Target, a gammaproteobacterial ribonuclease P protein component: MVSFSFPRQRRLLSAGDFRHVFDQACYKAYCPGLLLLAAPSQTEETRLGFVIGKKHVRLAVNRNRIKRVVRDSFRHHQHDLPPLDIIVLAVKGAANIDTQQLHGQLDKAWRQLCRKAQTKSHQDGQAPKTRNRAAKHQA

Starting nanobody: EVQLVESGGGLVQTGDSLRLSCAASGSDIDLQNAAWFRQAPGKQRELVARVLDDNKVAYADFAKVRFTISRDTAKQTVYLQMSSLRPEDTAVYYCAVWYSGRWYWGQGTQVTVSS

Predicted structure:
């Protein structure tokens, strides 16, 4: 039985990665207890990092539960986001997060980030079929 | 499919300027989310500059002063103006466009800066 970890390419790892987001953040979204800060990604992929400290969430098991729910929600949305570096920051109220409700709250927050970072050309929600070759695109 | 073709690379000397061009063809994209990346030998590919919706631009720290990204939507072209080039700018430079949930990449153009 294989358990997949959060791959290195999708993580903010260094102090410099986090500083970049704090310095360059141009989008944000809010859930109760969490703030999502986003800057244009410095890589090809959307990356995710956490700042969830003991002062907001005392027990490590609860900090890890929040991180797991956020990562799982991120997997469902990562391809809809243009590439961003995102910090999930615990704020006032983080100790009271209901992880059942968090999934729905995160869905709204990802859509908010996507909307703020998207261009107007995606208003219809679907790219048109290619016009370059009549037989090329049959799927 | 979206196709991207870079041009303008070459061998130059320290202090020189170069302008890279990226011509886009294919789907009805307007280049609203375009970028230049670069990859030096033995390093991971890294962002140089992005142009976002409403003309917001973002630069890597090394590029903020010396490089300028722009686009000409009438020509379906994205540019990278590079000034005051240094040997550490030596890399393959890639044009990229974010469209329909993924990056589309050009073939890359080599920039080599001699001391």
């Amino acid at each position: 039985m294989v358990s997949f970890s959060f791959p290195r390419q999708r993580r903010l790892l260094s102090a410099g990665d986090f500083r970049h987001v704090f310095d360059q953040a141009c989008y944000k979204a809010y859930c109760p207890g969490l703030l999502l800060l986003a800057a244009p990604s410095q890589t090809e992929e959307t990356r995710l990092g956490f700042v969830i400290g003991k002062k907001h969430v005392r027990l490590a098991v609860n900090r890890n539960r929040i991180k797991r729910v956020v990562r799982d929600s991120f997997r469902h949305h990562q391809h809809d986001l243009p590439p961003l570096d995102i910090i999930v920051l615990a704020v006032k109220g983080a100790a009271n997060i209901d992880t059942q409700q968090l999934h729905g709250q995160l869905d709204k927050a990802w859509r908010q980030l996507c909307r703020k970072a998207q261009t107007k050309s995606h208003q219809d929600g679907q790219a048109p079929k290619t016009r370059n070759r009549a037989a090329k695109h049959q799927a | 499919e979206v196709q991207l073709v870079e041009s303008g690379g070459g061998l130059v000397q320290t202090g020189d300027s170069l302008r890279l061009s990226c011509a886009a063809s294919g789907s009805d994209i307007d280049l609203q989310n375009a970028a230049w990346f670069r990859q030096a030998p033995g390093k991971q590919r890294e962002l140089v500059a992005r142009v976002l919706d409403d003309n917001k631009v973002a630069y890597a720290d090394f590029a903020k002063v010396r490089f300028t990204i722009s686009r000409d939507t009438a020509k379906q072209t994205v540019y990278l103006q590079m000034s005051s080039l240094r040997p550490e700018d030596t890399a393959v430079y890639y044009c990229a466009v974010w469209y329909s949930g993924r990056w589309y990449w050009g073939q890359g153009t080599q920039v080599t800066v001699s001391s």

The site centres on the target's P40–E44 and L81–P83 stretches, with T119 and K120 to one side. The nanobody meets it with all three CDR loops and several framework residues, including R45, which forms a salt bridge with target E44. Numbering runs sequentially along each chain and follows no antibody scheme.

All structures are computed, and every effect on binding is a prediction from an interface score, not a measurement. Each round modifies the parent, the best design up to that point.

## Round 1: R50Y

Q: What does R50Y do in CDR2?

A: The variant is far inferior by the score and is dropped. The parent's R50 rests against target P40 and hydrogen-bonds to the backbone of P83. With tyrosine, no reliable binding pose emerges, so there are no new contacts to explain the loss.

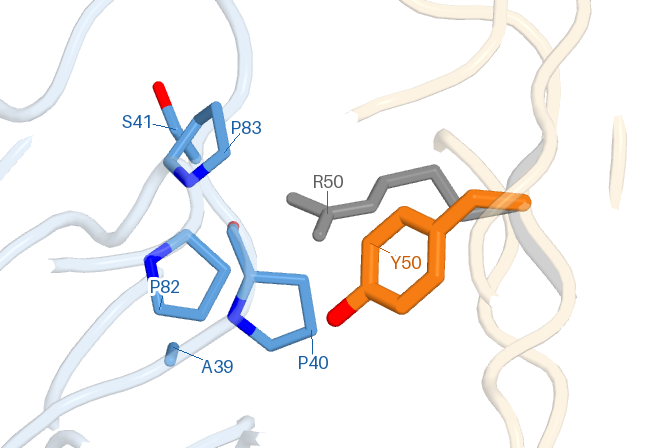
R50Y laid onto the parent's pose near target P40 and P83, with the old side chain gray, the new one orange and target residues blue. Only one of the repeated predictions is pictured each time, with dashes for its possible hydrogen bonds; the text counts only contacts that most of the models share.

## Round 2: A58L and Y104W

Q: How do A58L in CDR2 and Y104W in CDR3 fare together?

A: The pair is superior by the score and makes the new parent. Binder A58 reaches only target P40, whereas the longer leucine also lies against H20 and Q42. Position 104 has no stable contact before or after. The pose shifts, and binder D53 leaves target T119. Fuller packing at 58 is a plausible cause, but neither substitution is tested alone.

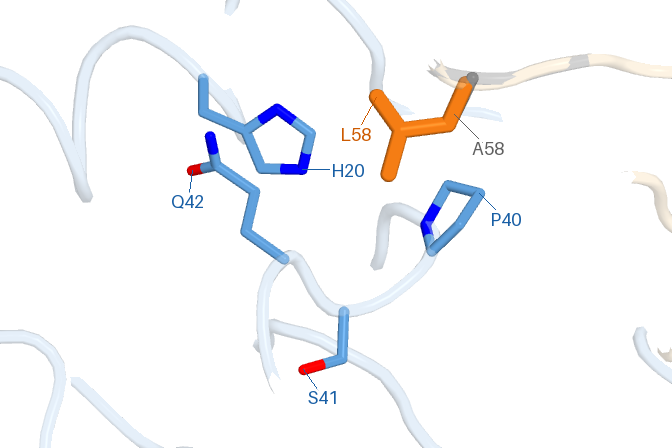
A58L beside target H20, P40 and Q42, with the old binder laid onto the new pose.

## Round 3: I29L

Q: Does I29L in CDR1 make a difference?

A: The score is about level, so the parent stays. The pose moves, but neither isomer keeps a steady hold on the target, which probably explains the indifference.

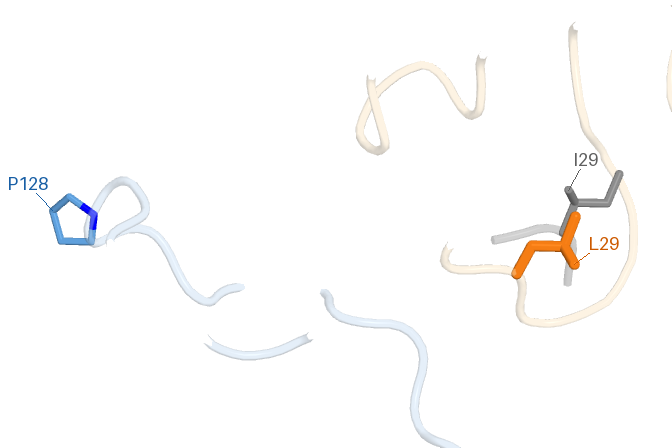
I29L, shown with target P128.

## Round 4: W98F and W103Y

Q: What follows from W98F and W103Y, both in CDR3?

A: This design is inferior by the score and is set aside. In the parent, W98 covers target P82 and P83, while W103 touches E44 and P83 and hydrogen-bonds to the E44 backbone. The variant docks differently: F98 meets target Y27, P40, P83 and L84, and Y103 meets P40 and S41, bonding to the S41 backbone. The smaller rings find partners, but apparently in a poorer arrangement.

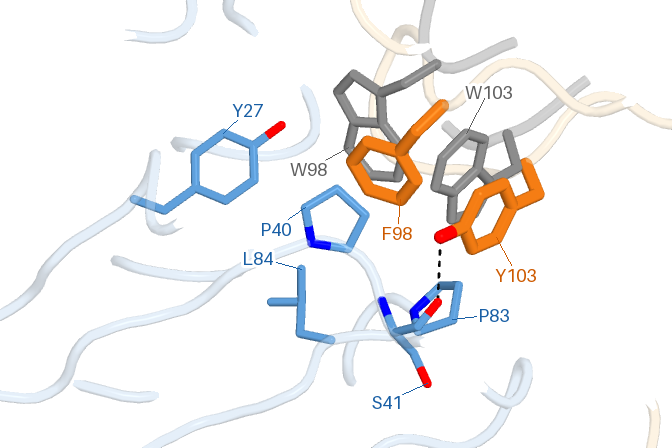
W98F and W103Y near target Y27, P40, S41, P83 and L84, with the old binder laid onto the new pose.

## Round 5: K56V

Q: What is the effect of K56V in CDR2?

A: The score hardly changes, and the parent keeps K56. The lysine lies against target C26; valine touches P40 instead, in a shifted pose. One packing contact seems to replace another, with little depending on the positive charge.

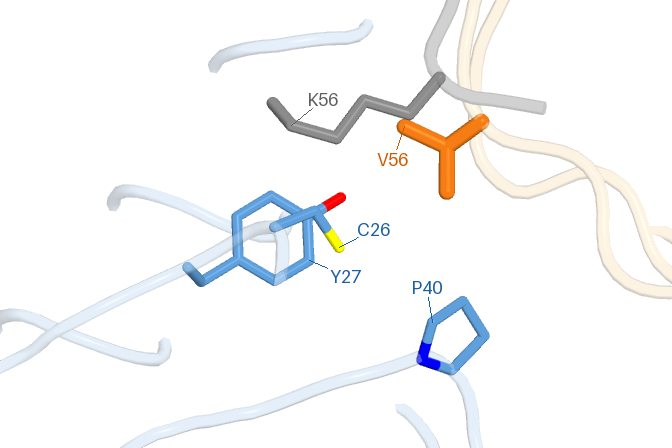
K56V near target C26, Y27 and P40.

## Round 6: W98F

Q: What about W98F on its own?

A: By the score it is greatly inferior, and W98 stays. The contact with target P82 and P83 gives way to no dependable pose at all. Proline rings stack well on aromatic faces, and phenylalanine may offer too little surface here. Adding W103Y in round 4 softens the loss, but with a different way of docking.

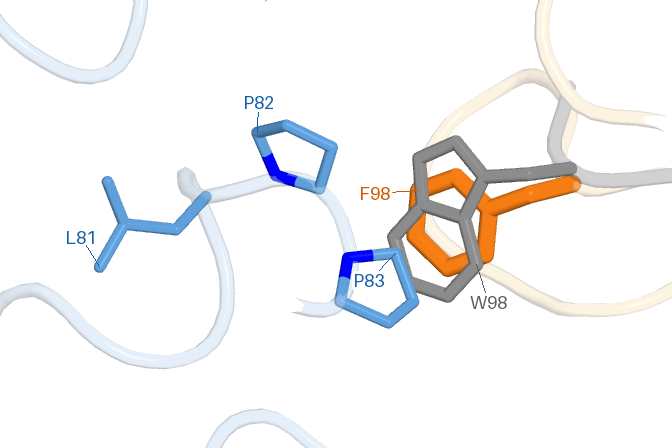
W98F laid onto the parent's pose beside target L81, P82 and P83.

## Round 7: R50E

Q: What happens when R50E reverses a charge in CDR2?

A: The result is far inferior by the score and is discarded. The parent's R50 presses on target P83 and hydrogen-bonds to its backbone, while the variant cannot be placed with confidence. Glutamate is shorter and cannot donate a hydrogen bond to a backbone carbonyl, which may contribute.

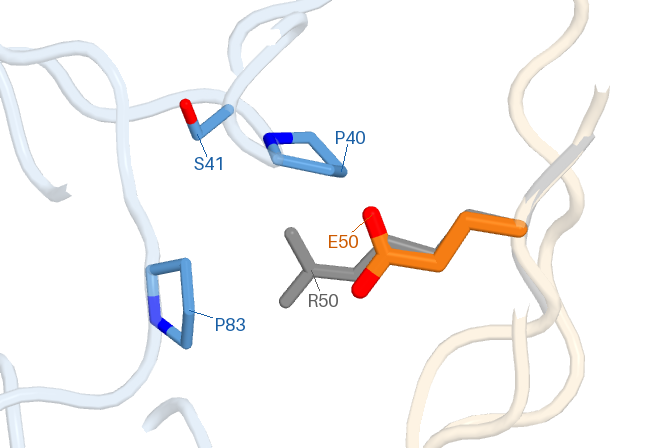
R50E laid onto the parent's pose near target P40, S41 and P83.

## Round 8: L52G

Q: How does L52G in CDR2 compare with the parent?

A: It is much inferior by the score, so L52 remains. Leucine gives target P40 a nonpolar partner. Glycine removes that side chain and may loosen the loop, and no convincing pose is found.

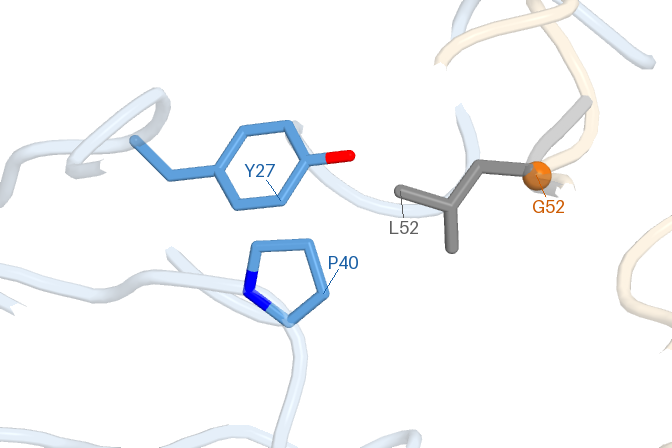
L52G laid onto the parent's pose near target Y27 and P40.

## Round 9: D53G

Q: And D53G, one position along?

A: This variant is superior by the score and becomes the parent. Binder D53 touches target S121 and hydrogen-bonds to its backbone; G53 bonds to the same residue, main chain to main chain. As the pose adjusts, binder D30 gains a salt bridge with target K120, and binder D54 a hydrogen bond to target Y27. Shedding the aspartate side chain may let the loop settle more favorably.

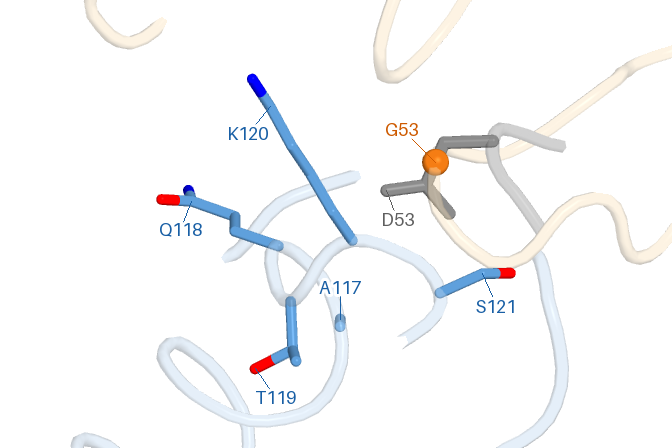
D53G beside the target stretch from A117 to S121.

## Round 10: N33W

Q: What does N33W bring to CDR1?

A: It is inferior by the score and is not kept. Binder N33 only grazes target A117. Tryptophan spreads over Y27, P82, P83, L84 and A117, bonding to the A117 backbone. In the shifted pose, binder R50 gains a bond to the target T43 backbone but stops packing against P83, and binder G53 loses its bond to target S121. The new contacts apparently fail to repay what they displace.

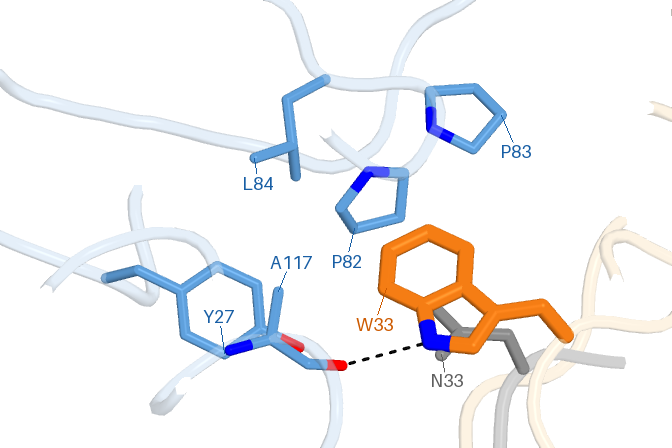
N33W among target Y27, P82, P83, L84 and A117.

## Round 11: G53D and L58F

Q: Where do G53D and L58F, both in CDR2, leave the design?

A: They leave it inferior by the score, and both are dropped. Binder position 53 trades its bond with target S121 for packing and a hydrogen bond at T119. F58 keeps target P40 and Q42 but exchanges H20 for Q24. The pose shifts: binder R50 gains target P40 as L52 loses it, and the links made by binder D30 and D54 in round 9 disappear. Restoring aspartate probably undoes that round's gain, though the share due to L58F is unknown.

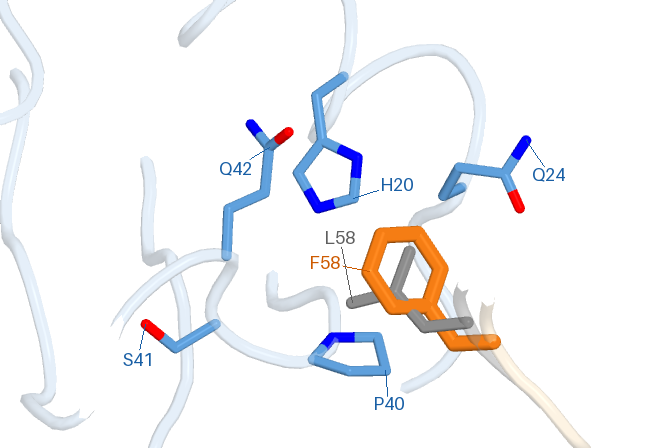
L58F near target H20, Q24, P40 and Q42.

## Round 12: G53S

Q: How is G53S received?

A: It roughly ties with the parent by the score, and G53 is retained. Serine hydrogen-bonds to the backbone of target A117, replacing glycine's bond to S121. The pose moves, parting binder D30 from target K120 and binder L52 from target Y27, at no evident net cost. A small, uncharged residue seems sufficient here.

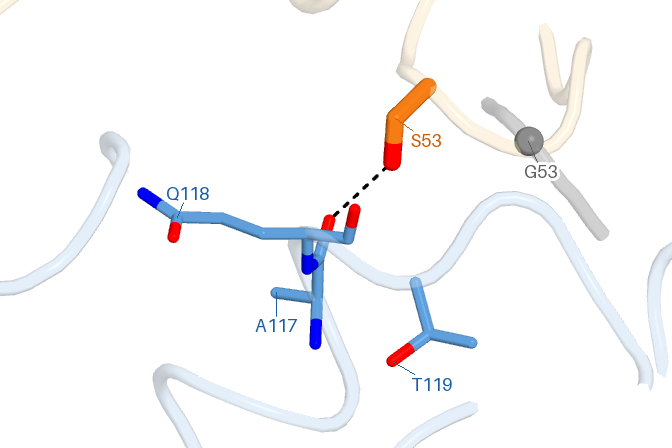
G53S beside target A117, Q118 and T119.

## Round 13: W98R

Q: What comes of W98R in CDR3?

A: The score rates it far inferior, and the parent stands. Arginine puts a flexible, charged chain where tryptophan covers target P82 and P83, and no trustworthy pose results. As with W98F, the likely problem is the loss of a broad ring over the prolines.

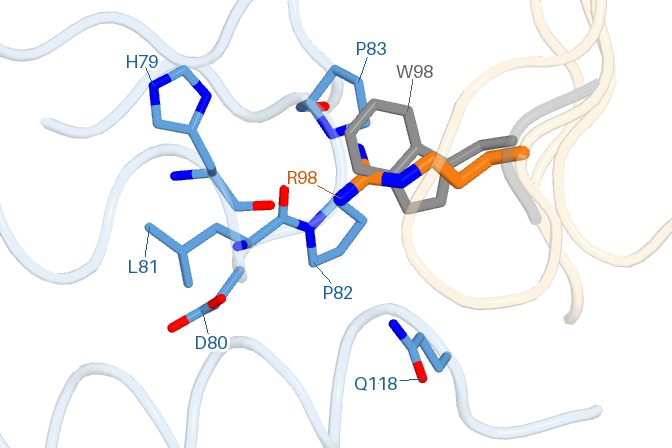
W98R laid onto the parent's pose near target H79 to P83 and Q118.

## Round 14: N33L

Q: How does CDR1 respond to N33L?

A: The variant is markedly inferior by the score, so N33 stays. Asparagine just brushes target A117, and leucine just brushes P82. The pose shifts, and binder D30, R50 and L52 lose their respective salt bridge to target K120 and packing on P83 and Y27. Both hydrophobic replacements at 33 disturb other contacts, although its own slight contact does not explain why asparagine is preferred.

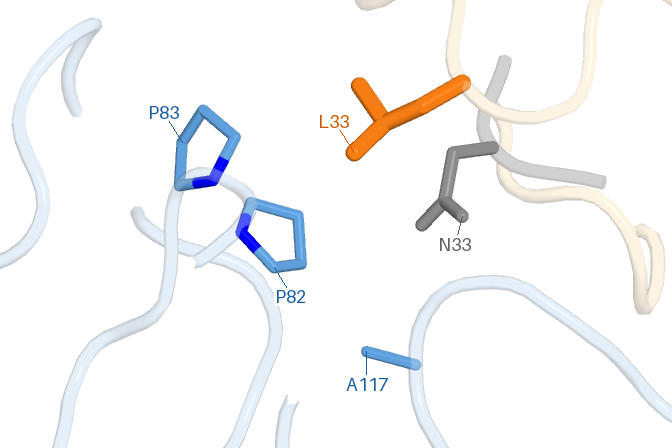
N33L near target P82, P83 and A117.

## Round 15: L52E

Q: What does L52E do in CDR2?

A: By the score it is far inferior, and it is rejected. The parent's L52 sits against both target Y27 and P40, while glutamate keeps only P40. The pose shifts, and binder D30, G53 and D54 lose their polar links to target K120, S121 and Y27. A carboxylate seems ill suited to this largely nonpolar patch.

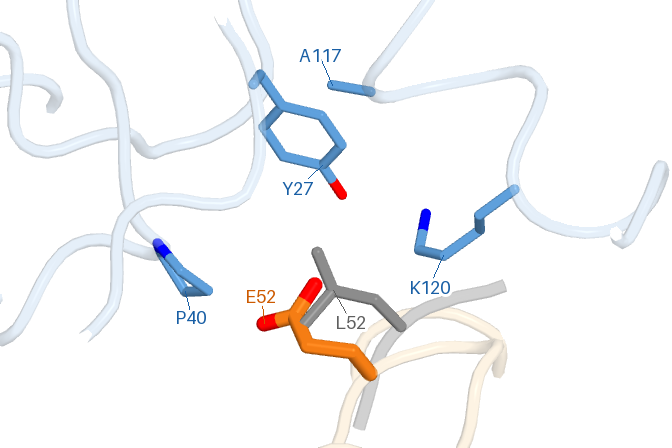
L52E near target Y27, P40, A117 and K120.

## Round 16: L52Y

Q: And L52Y at the same position?

A: It too is greatly inferior by the score, leaving L52 in place. In a shifted pose, tyrosine keeps target Y27 and P40, adds L84 and A117, and hydrogen-bonds to the P83 backbone. These contacts do not account for the loss. Together with glycine and glutamate, the result suggests that leucine's size and shape matter along with its nonpolar character.

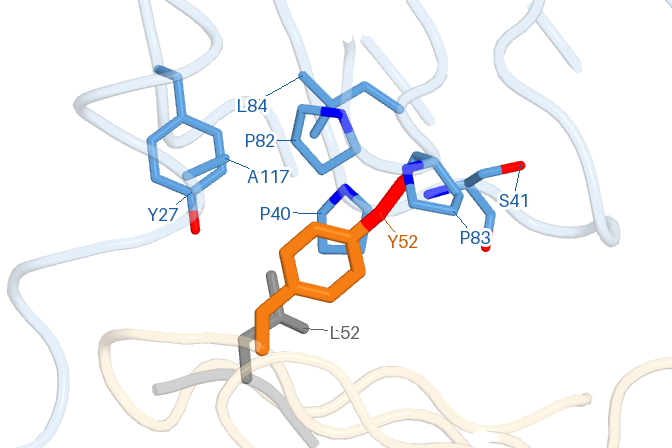
L52Y among target Y27, P40, P83, L84 and A117.

## Round 17: R50Y

Q: How does R50Y fare in the present parent?

A: Here it is superior by the score and is adopted. Tyrosine preserves arginine's packing and backbone hydrogen bond at target P83, and adds packing against P40. The pose shifts so that binder G53 and D54 both form main-chain bonds with target A117, while the links from binder D30 to target K120 and from G53 to S121 go.

The same substitution is far inferior in round 1. The parents differ by A58L, Y104W and D53G, so some of these presumably let the ring fit, though which ones is unresolved.

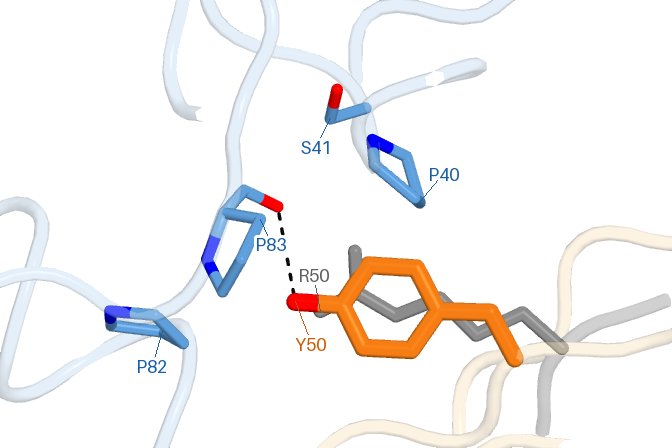
R50Y near target P40, S41, P82 and P83.

## The resulting design

The best design overall carries R50Y, D53G, A58L and Y104W. It is far superior to the start by the score, and its interface is predicted with confidence.

Final nanobody: EVQLVESGGGLVQTGDSLRLSCAASGSDIDLQNAAWFRQAPGKQRELVAYVLGDNKVLYADFAKVRFTISRDTAKQTVYLQMSSLRPEDTAVYYCAVWYSGRWWWGQGTQVTVSS

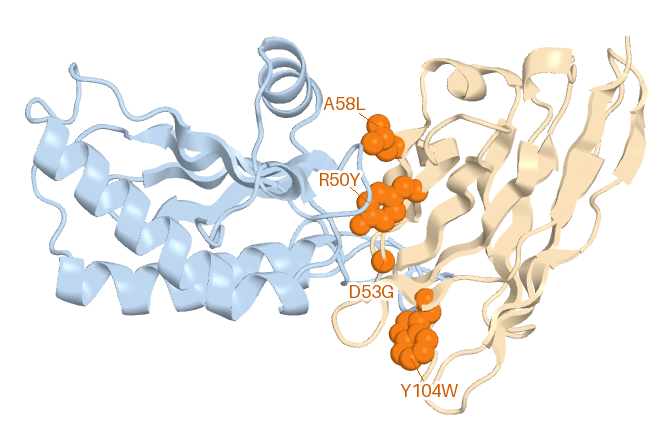
The whole final complex, with the target pale blue, the binder pale orange and the side chains that differ from the start as orange spheres.

## What this target wants

The predictions favor ring and aliphatic packing over the target's prolines. Binder W98 covers target L81, P82 and P83, and binder L52 fits against target Y27 and P40. Position 50 is best served by a side chain that packs on target P83 and hydrogen-bonds to its backbone. Tyrosine outdoes arginine there, but only in the later background. Binder L58 spans target H20, P40 and Q42, although its benefit is not separated from that of Y104W.

At binder 53, glycine or serine is favored, near the target backbone from A117 to S121. Binder D54 bonds to target Y27, A117 and T119, and binder F37, R45, W103 and W105 surround target E44, though none of these five is varied alone. Binder positions 29 and 56 tolerate the changes tried.

The predictions argue against phenylalanine or arginine at binder 98, glycine, glutamate or tyrosine at 52, glutamate at 50, aspartate at 53, and leucine or tryptophan at 33. Extra contacts do not ensure better predicted binding, and a substitution that is inferior in one parent can be superior in another.